The target is an HPt domain-containing protein from Cytophagales.

Target sequence: MADKELIDLNQVRKIAYQDPDFTKEILNISIQEIPKITREIKTALEKKDSEASKQAVHKIKPTFYTLGSDHFGDLAKKVQDHLADGGELDSVIGEIEEIIAIEPVIIEEIKKKLTLLQGI

Starting nanobody, numbered sequentially rather than by an antibody scheme: QVQLQESGGGLVQPGGSLRLSCAASGFTSRIKIMRWYRQAPGEEREFVAFIVSSTGYTNYADSVKGRFTISRDNGKNTLYLQMNSLKPEDTAVYFCVADSAFEPPSWGQGTQVTVSS

Predicted structure:
């Protein structure tokens, strides 16, 4: 199976209807939203609050799919479905921690893609 | 509380190969993502590859796809970077990085790779 990029610009462009300005806007919004939602996820996990964890993970999931980060989108979906089915928070802590840990990597990659789109 | 030590750098001719290693010690069970970065003189650090510790999911920079392979030893807390078809542009100090959910990233000291005729 071929490795996918963490940020798939073709997917972002598809969402943006091939509009360069909208493509950049999606990336800029993601840079602002991912840290906010990751902070919510961290807070929910620290409090061991299963419902808050589910809701925060639900919020970040569409951002991953919009960016083409399907591995992390699928991970978020797995966590959300597990908790919605009444599963124990402790059994998905590892997965939630992976979602938190990708933040610095994904933010850096979004910024790199923005630089590429600006032609420099 | 994770310590990282890179090894395996050196001088190699274009077209050659090297395998970098990164030994992790300390609270290694908290590591969720391991990365390779590189930095050439006067340049910003550049992402090379990462691997998710639990699943083995990998991701690569476009500049190294098909030439470099990131991997880890399941039992030894060791990260690897197999570098094939090396080019002068790959000359850099290579850093191992470990990410966890609640601590800042941990960085190794770096190992020099020089690709020159």
């Amino acid at each position: 199976m071929a490795d996918k990029e963490l940020i798939d610009l073709n997917q972002v462009r598809k969402i943006a209807y091939q509009d360069p300005d909208f493509t950049k806007e999606i990336l800029n919004i993601s840079i602002q939203e991912i840290p906010k939602i990751t902070r919510e996820i961290k807070t929910a996990l620290e409090k061991k609050d299963s419902e808050a964890s589910k809701q925060a993970v639900h919020k970040i999931k569409p951002t991953f799919y919009t960016l083409g980060s399907d591995h992390f989108g699928d991970l978020a979906k797995k966590v959300q479905d597990h908790l919605a089915d009444g599963g124990e928070l402790d059994s998905v802590i590892g997965e939630i921690e992976e979602i938190i840990a990708i933040e610095p990597v994904i933010i850096e990659e979004i910024k790199k893609k923005l630089t590429l789109l600006q032609g420099i | 509380q994770v310590q990282l030590q890179e090894s395996g750098g050196g001088l190699v001719q274009p077209g050659g190969s090297l395998r970098l290693s990164c030994a992790a010690s300390g609270f290694t069970s908290r590591i969720k993502i391991m990365r390779w970065y590189r930095q050439a003189p006067g340049e910003e650090r550049e992402f090379v590859a990462f691997i998710v510790s639990s699943t083995g999911y990998t991701n690569y920079a476009d500049s190294v796809k098909g030439r470099f392979t990131i991997s880890r030893d399941n039992g030894k807390n060791t990260l690897y970077l197999q570098m094939n078809s090396l080019k002068p542009e790959d000359t850099a100090v290579y850093f191992c990085v470990a990410d966890s959910a609640f601590e800042p990233p941990s960085w190794g000291q770096g190992t020099q790779v020089t690709v020159s005729s």

All structures and binding effects described here are computed, and none is measured.

The first design makes the swap Asp99→Met in the nanobody's CDR3, which is predicted to weaken the interaction greatly. Asp99 only grazes the target's Ala101, Pro104 and Val105, yet with methionine the nanobody finds no reliable docking position. Such light contacts do not explain the loss; the short polar side chain may help to shape the loop. The starting sequence remains the current lead.

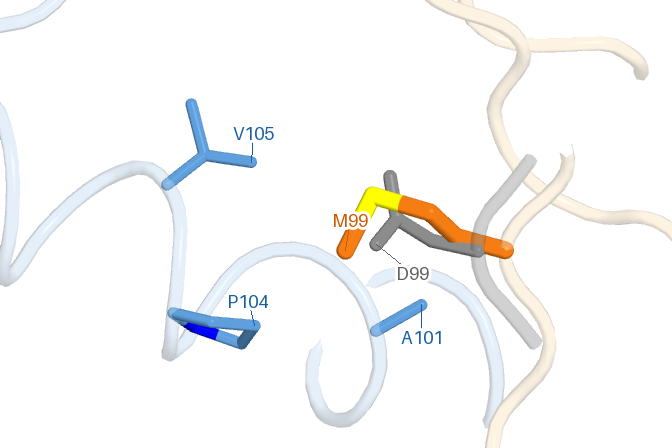
Asp99→Met beside target Ala101, Pro104 and Val105, with the old side chain in gray, the new one in orange and target residues in blue. These views use one predicted model apiece and draw its polar contacts as dashes; the description keeps to bonds found in a majority of the models.

Carrying Ser100→Ile, also in CDR3, the modelled complex appears less stable than the current lead, and the swap is dropped. Serine brushes the target's Ala101, whereas isoleucine makes no lasting contact. The binder's Phe102 gains contact with target Ile100, but its Lys32 loses target Ala101. The added hydrophobic bulk seems to have no surface to bury against.

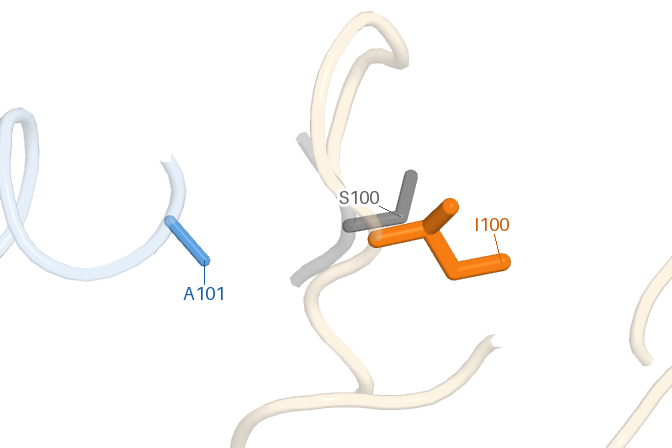
Ser100→Ile beside target Ala101.

Incorporating Ile33→Leu in CDR1 is not expected to alter affinity. Isoleucine rests against the target's Ala101 and Ile102, and leucine keeps only Ile102. Either aliphatic side chain appears adequate for this nonpolar patch, and Ile33 stays.

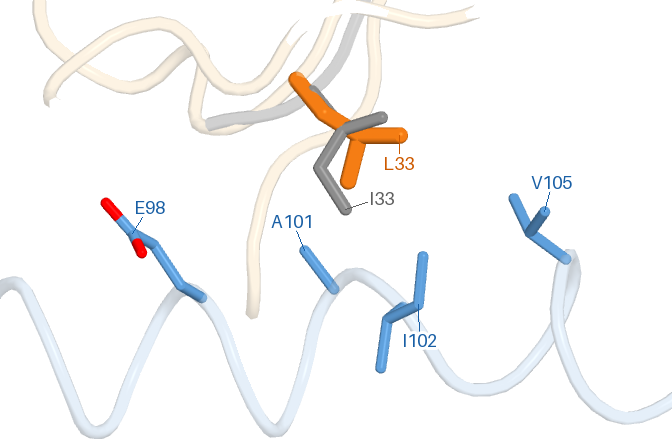
Ile33→Leu with target Glu98, Ala101, Ile102 and Val105.

With Asn59→Gln in CDR2, the predicted complex seems just as tightly bound. Asparagine hydrogen-bonds to the backbone of Lys4 in the target's N-terminal loop. The longer glutamine keeps that bond, reaches the backbone of Leu6 and lies against Glu5, while the binder's Tyr57 also bonds to the Lys4 backbone. The additions bring no clear benefit, so the current lead is unchanged.

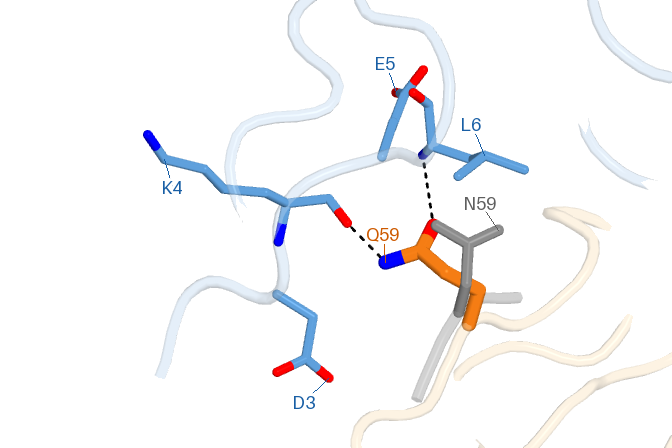
Asn59→Gln with target Asp3, Lys4, Glu5 and Leu6.

Following Lys32→His in CDR1, the complex is predicted to be less stable. Lysine lies along the target's Glu97, Glu98 and Ala101 and forms a salt bridge with Glu97. Histidine replaces the bridge with a hydrogen bond and trades Ala101 for Gly94, and the binder's Phe102 now meets Glu97. A rigid, mostly neutral ring may suit this acidic surface less well than a flexible cation. The swap is discarded.

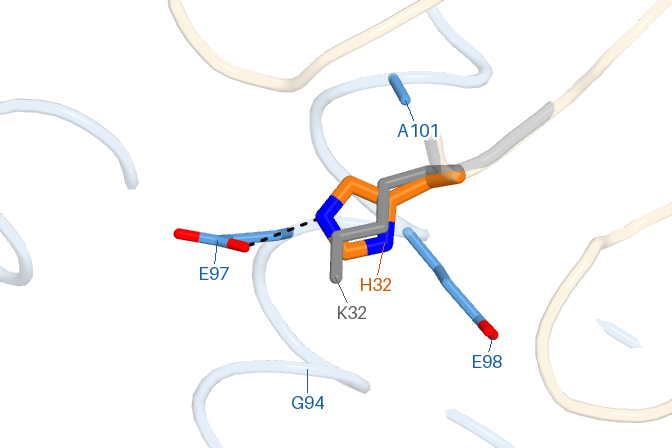
Lys32→His with target Gly94, Glu97, Glu98 and Ala101.

The CDR2 swap Val52→Thr strengthens the predicted interaction. Valine simply sits against the target's Glu98; threonine keeps that contact and adds a hydrogen bond. The nearby binder residue Thr55 also gains hydrogen bonds to target His71 and Glu98. Threonine has nearly the shape of valine, so it probably offers the carboxylate a polar partner without disturbing the fit. This design becomes the current lead.

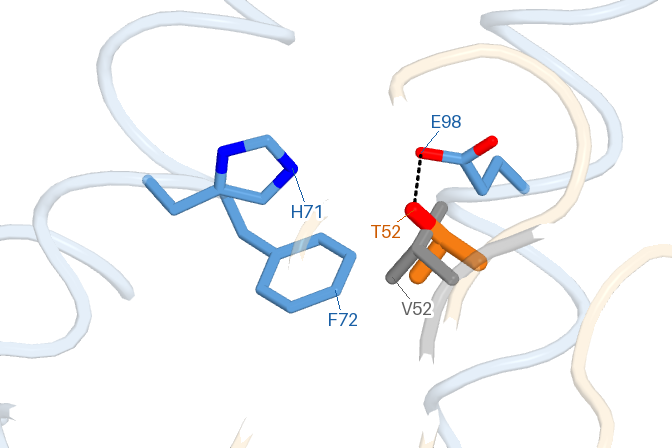
Val52→Thr with target His71, Phe72 and Glu98.

Carrying Asp99→Asn, the computed complex appears as stable as the current lead. In place of aspartate's glancing contacts, the amide hydrogen-bonds to the backbone of target Ala101, while the binder's framework Lys65 loses contact with target Asp3. Given the methionine result, size and polarity seem to matter more here than charge. Asp99 is retained.

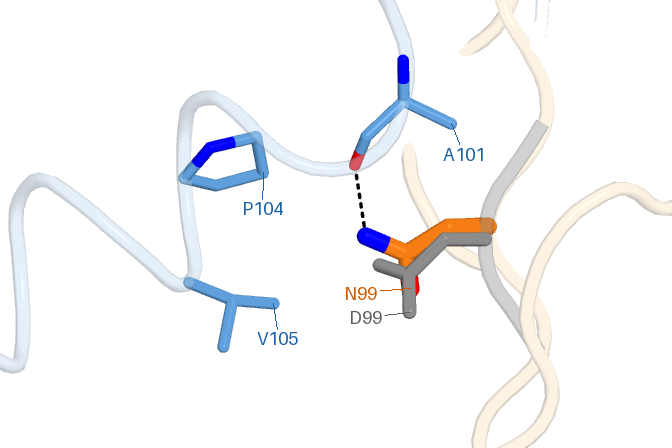
Asp99→Asn with target Ala101, Pro104 and Val105.

Incorporating Ser54→Lys in CDR2 is predicted to boost affinity. Serine contributes a backbone hydrogen bond to the target's Glu98. Lysine preserves it and lays its long side chain against Gly94, Glu95 and Glu98, and the backbone of the binder's Ser53 now bonds to Glu98 as well. Wider coverage and a positive charge near the glutamates plausibly account for the gain, although the lysine forms no salt bridge. Lys54 joins Thr52 in the current lead.

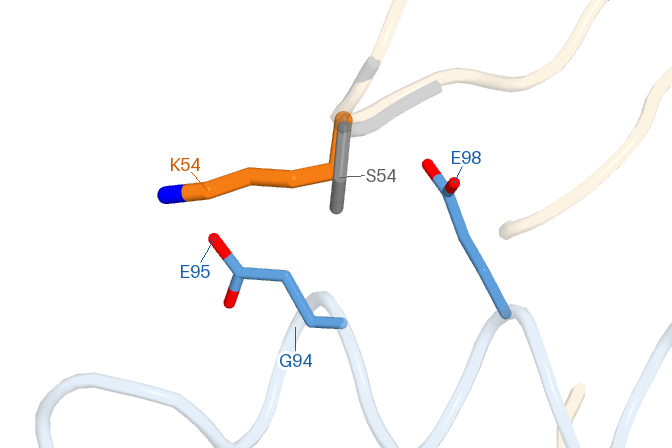
Ser54→Lys with target Gly94, Glu95 and Glu98.

With Lys32→Ala, the modelled complex seems more tightly bound, and the swap is carried forward. Alanine still touches the target's Glu97 and Glu98, but gives up Ala101 and the salt bridge to Glu97. The contacts alone do not explain the improvement. An exposed salt bridge may be worth little, particularly with the binder's Lys54 now nearby, and a methyl group may fit more easily than either lysine or histidine.

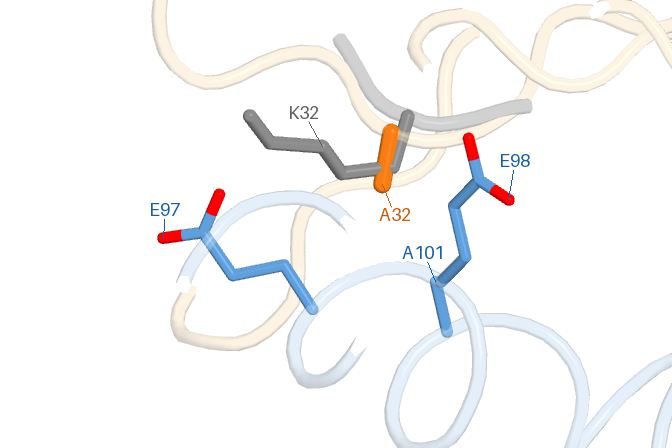
Lys32→Ala with target Glu97, Glu98 and Ala101.

Following Ser53→Thr in CDR2, the complex is predicted to be equally stable. Both residues hydrogen-bond to the target's Glu98 through their backbone, which likely makes the extra methyl group immaterial. Ser53 stays.

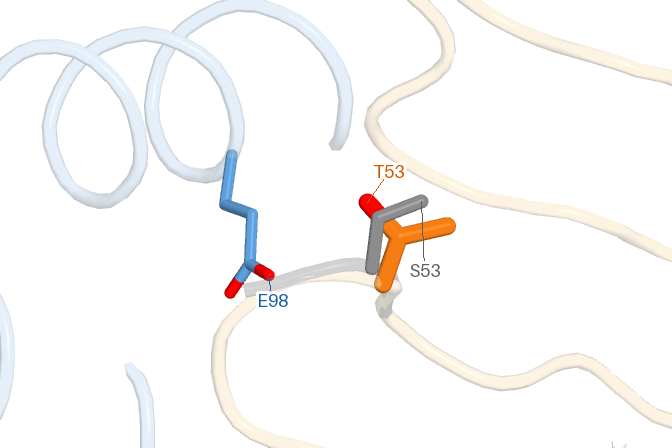
Ser53→Thr beside target Glu98.

Another CDR2 swap, Tyr57→Ile, leaves the predicted interaction essentially as it is. Isoleucine covers the target's His71 and Phe72 just as tyrosine does, which suggests that an aromatic ring is not required. Elsewhere in the binder, Phe50 reaches target Phe72, Lys54 trades its packing against Glu98 for a salt bridge with Glu95, and Thr55 loses its bond to His71. These changes may offset one another, and the current lead stands.

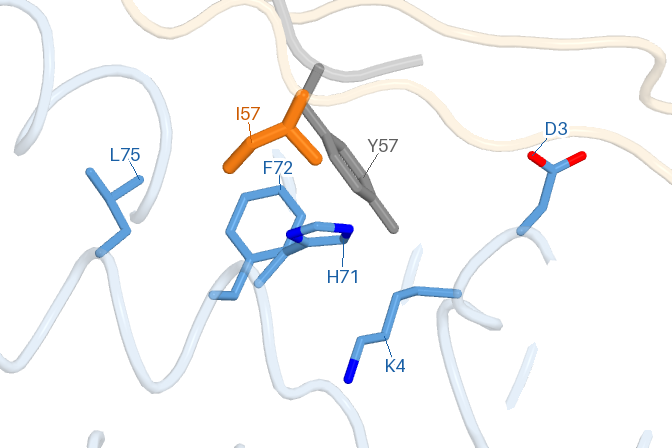
Tyr57→Ile with target Asp3, Lys4, His71, Phe72 and Leu75.

Carrying Phe102→Pro in CDR3, the modelled complex appears far less stable than the current lead. The phenyl ring nestles against the target's Lys42, Leu45 and Glu46, whereas proline only skims Glu46. The binder's neighbouring Ala101 also loses target Glu97. Proline probably both uncovers this patch and constrains the loop backbone, and the swap is rejected.

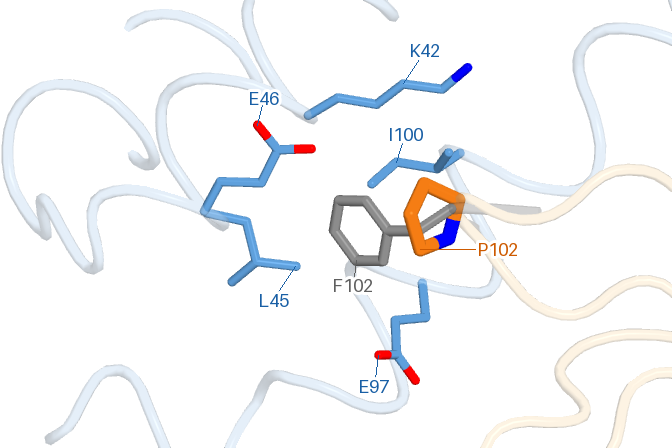
Phe102→Pro with target Lys42, Leu45, Glu46, Glu97 and Ile100.

Incorporating Phe102→Tyr is expected to leave affinity unchanged. Tyrosine exchanges the packing against the target's Lys42, Leu45 and Glu46 for a backbone hydrogen bond with Lys42, and it both touches and hydrogen-bonds to Glu97. A large aromatic residue thus seems able to engage this region in more than one way. Phe102 is kept.

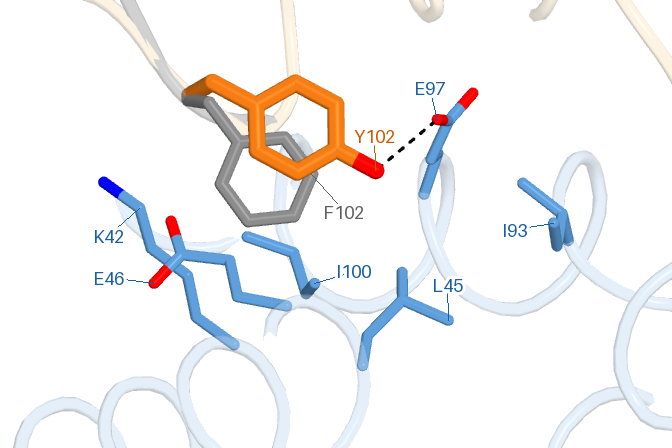
Phe102→Tyr with target Lys42, Leu45, Glu46, Ile93, Glu97 and Ile100.

With Thr52→Asn, the predicted complex seems much more loosely bound. Threonine in the current lead rests against the target's Glu98, and asparagine both touches and hydrogen-bonds to it, but the whole nanobody shifts. Binder Ala32 leaves target Glu97 and Glu98, binder Ile33 moves from Ile102 to Glu97, and framework Phe47 meets target Val105 and Glu108. A hydrogen bond alone appears insufficient; the compact, branched shape shared by valine and threonine may hold the docking position. Thr52 stays.

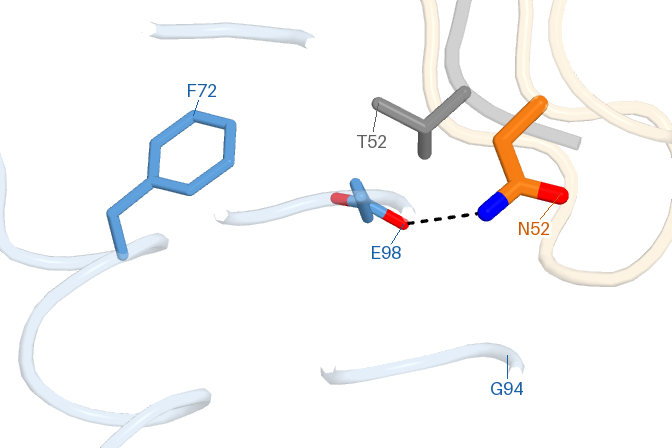
Thr52→Asn with target Phe72, Gly94 and Glu98.

Following Asn59→Trp, the computed complex is about as stable as before. Asparagine here hydrogen-bonds to the target's Asp3 and the backbone of Lys4. Tryptophan instead leans on Glu5 and Leu6, while the binder's Tyr57 picks up bonds to the Lys4 and Leu6 backbone. Together with the glutamine result, this suggests that the target's N-terminal loop accommodates quite different partners. The swap is not adopted.

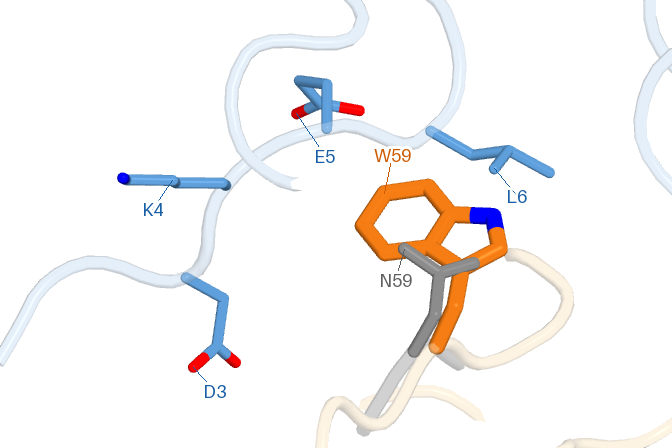
Asn59→Trp with target Asp3, Lys4, Glu5 and Leu6.

The swap Lys54→Arg makes no appreciable difference to the predicted interaction. Arginine keeps lysine's contacts with the target's Gly94, Glu95 and Glu98, and adds a salt bridge to Glu95 and a hydrogen bond to the Ser91 backbone. Either long cation seems to serve, perhaps because the extra bonds compete with water. Lys54 remains.

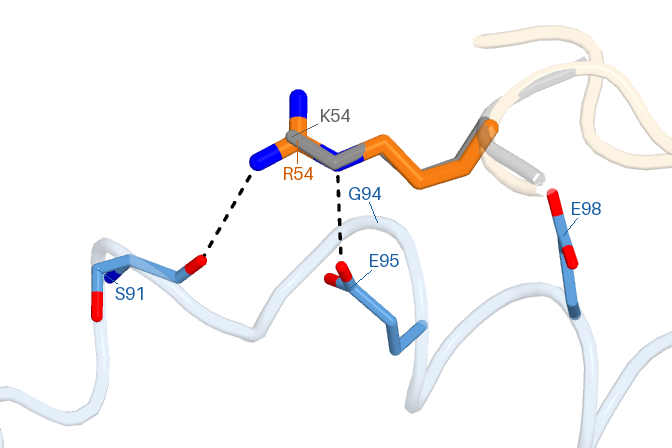
Lys54→Arg with target Ser91, Gly94, Glu95 and Glu98.

The best design overall combines Val52→Thr, Ser54→Lys and Lys32→Ala. It is predicted to bind far better than the starting nanobody, and its interface is modelled with confidence.

Final sequence: QVQLQESGGGLVQPGGSLRLSCAASGFTSRIAIMRWYRQAPGEEREFVAFITSKTGYTNYADSVKGRFTISRDNGKNTLYLQMNSLKPEDTAVYFCVADSAFEPPSWGQGTQVTVSS

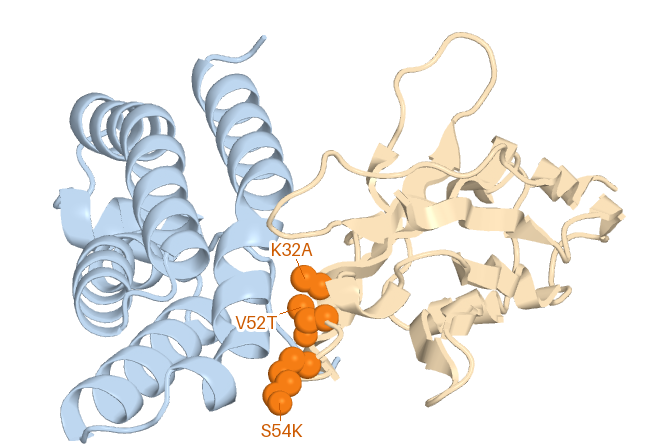
The whole final complex, with the target in pale blue, the binder in pale orange and the side chains changed from the start as orange spheres.

The predictions favor a binder that fits closely around the target's acidic helical stretch from Glu95 to Glu98. On the binder, this means a small, branched hydroxyl residue at 52, a long cation at 54 and alanine rather than lysine or histidine at 32, with Thr55 and the backbone of 53 and 54 bonding to target Glu98. An aromatic residue at 102 is favored near the target's Lys42, Leu45 and Glu46, as is a short polar residue at 99.

Binder Ile33 and Phe50 cover the nonpolar patch around target Ile102, and Arg35 and Tyr37 meet target Val105 and Glu108, although of these only position 33 is tested. Binder positions 33, 53, 57 and 59 tolerate the alternatives tried, without gain. The predictions argue against methionine at 99, isoleucine at 100, proline at 102 and asparagine at 52, and against assuming that an added hydrogen bond or salt bridge will improve a design.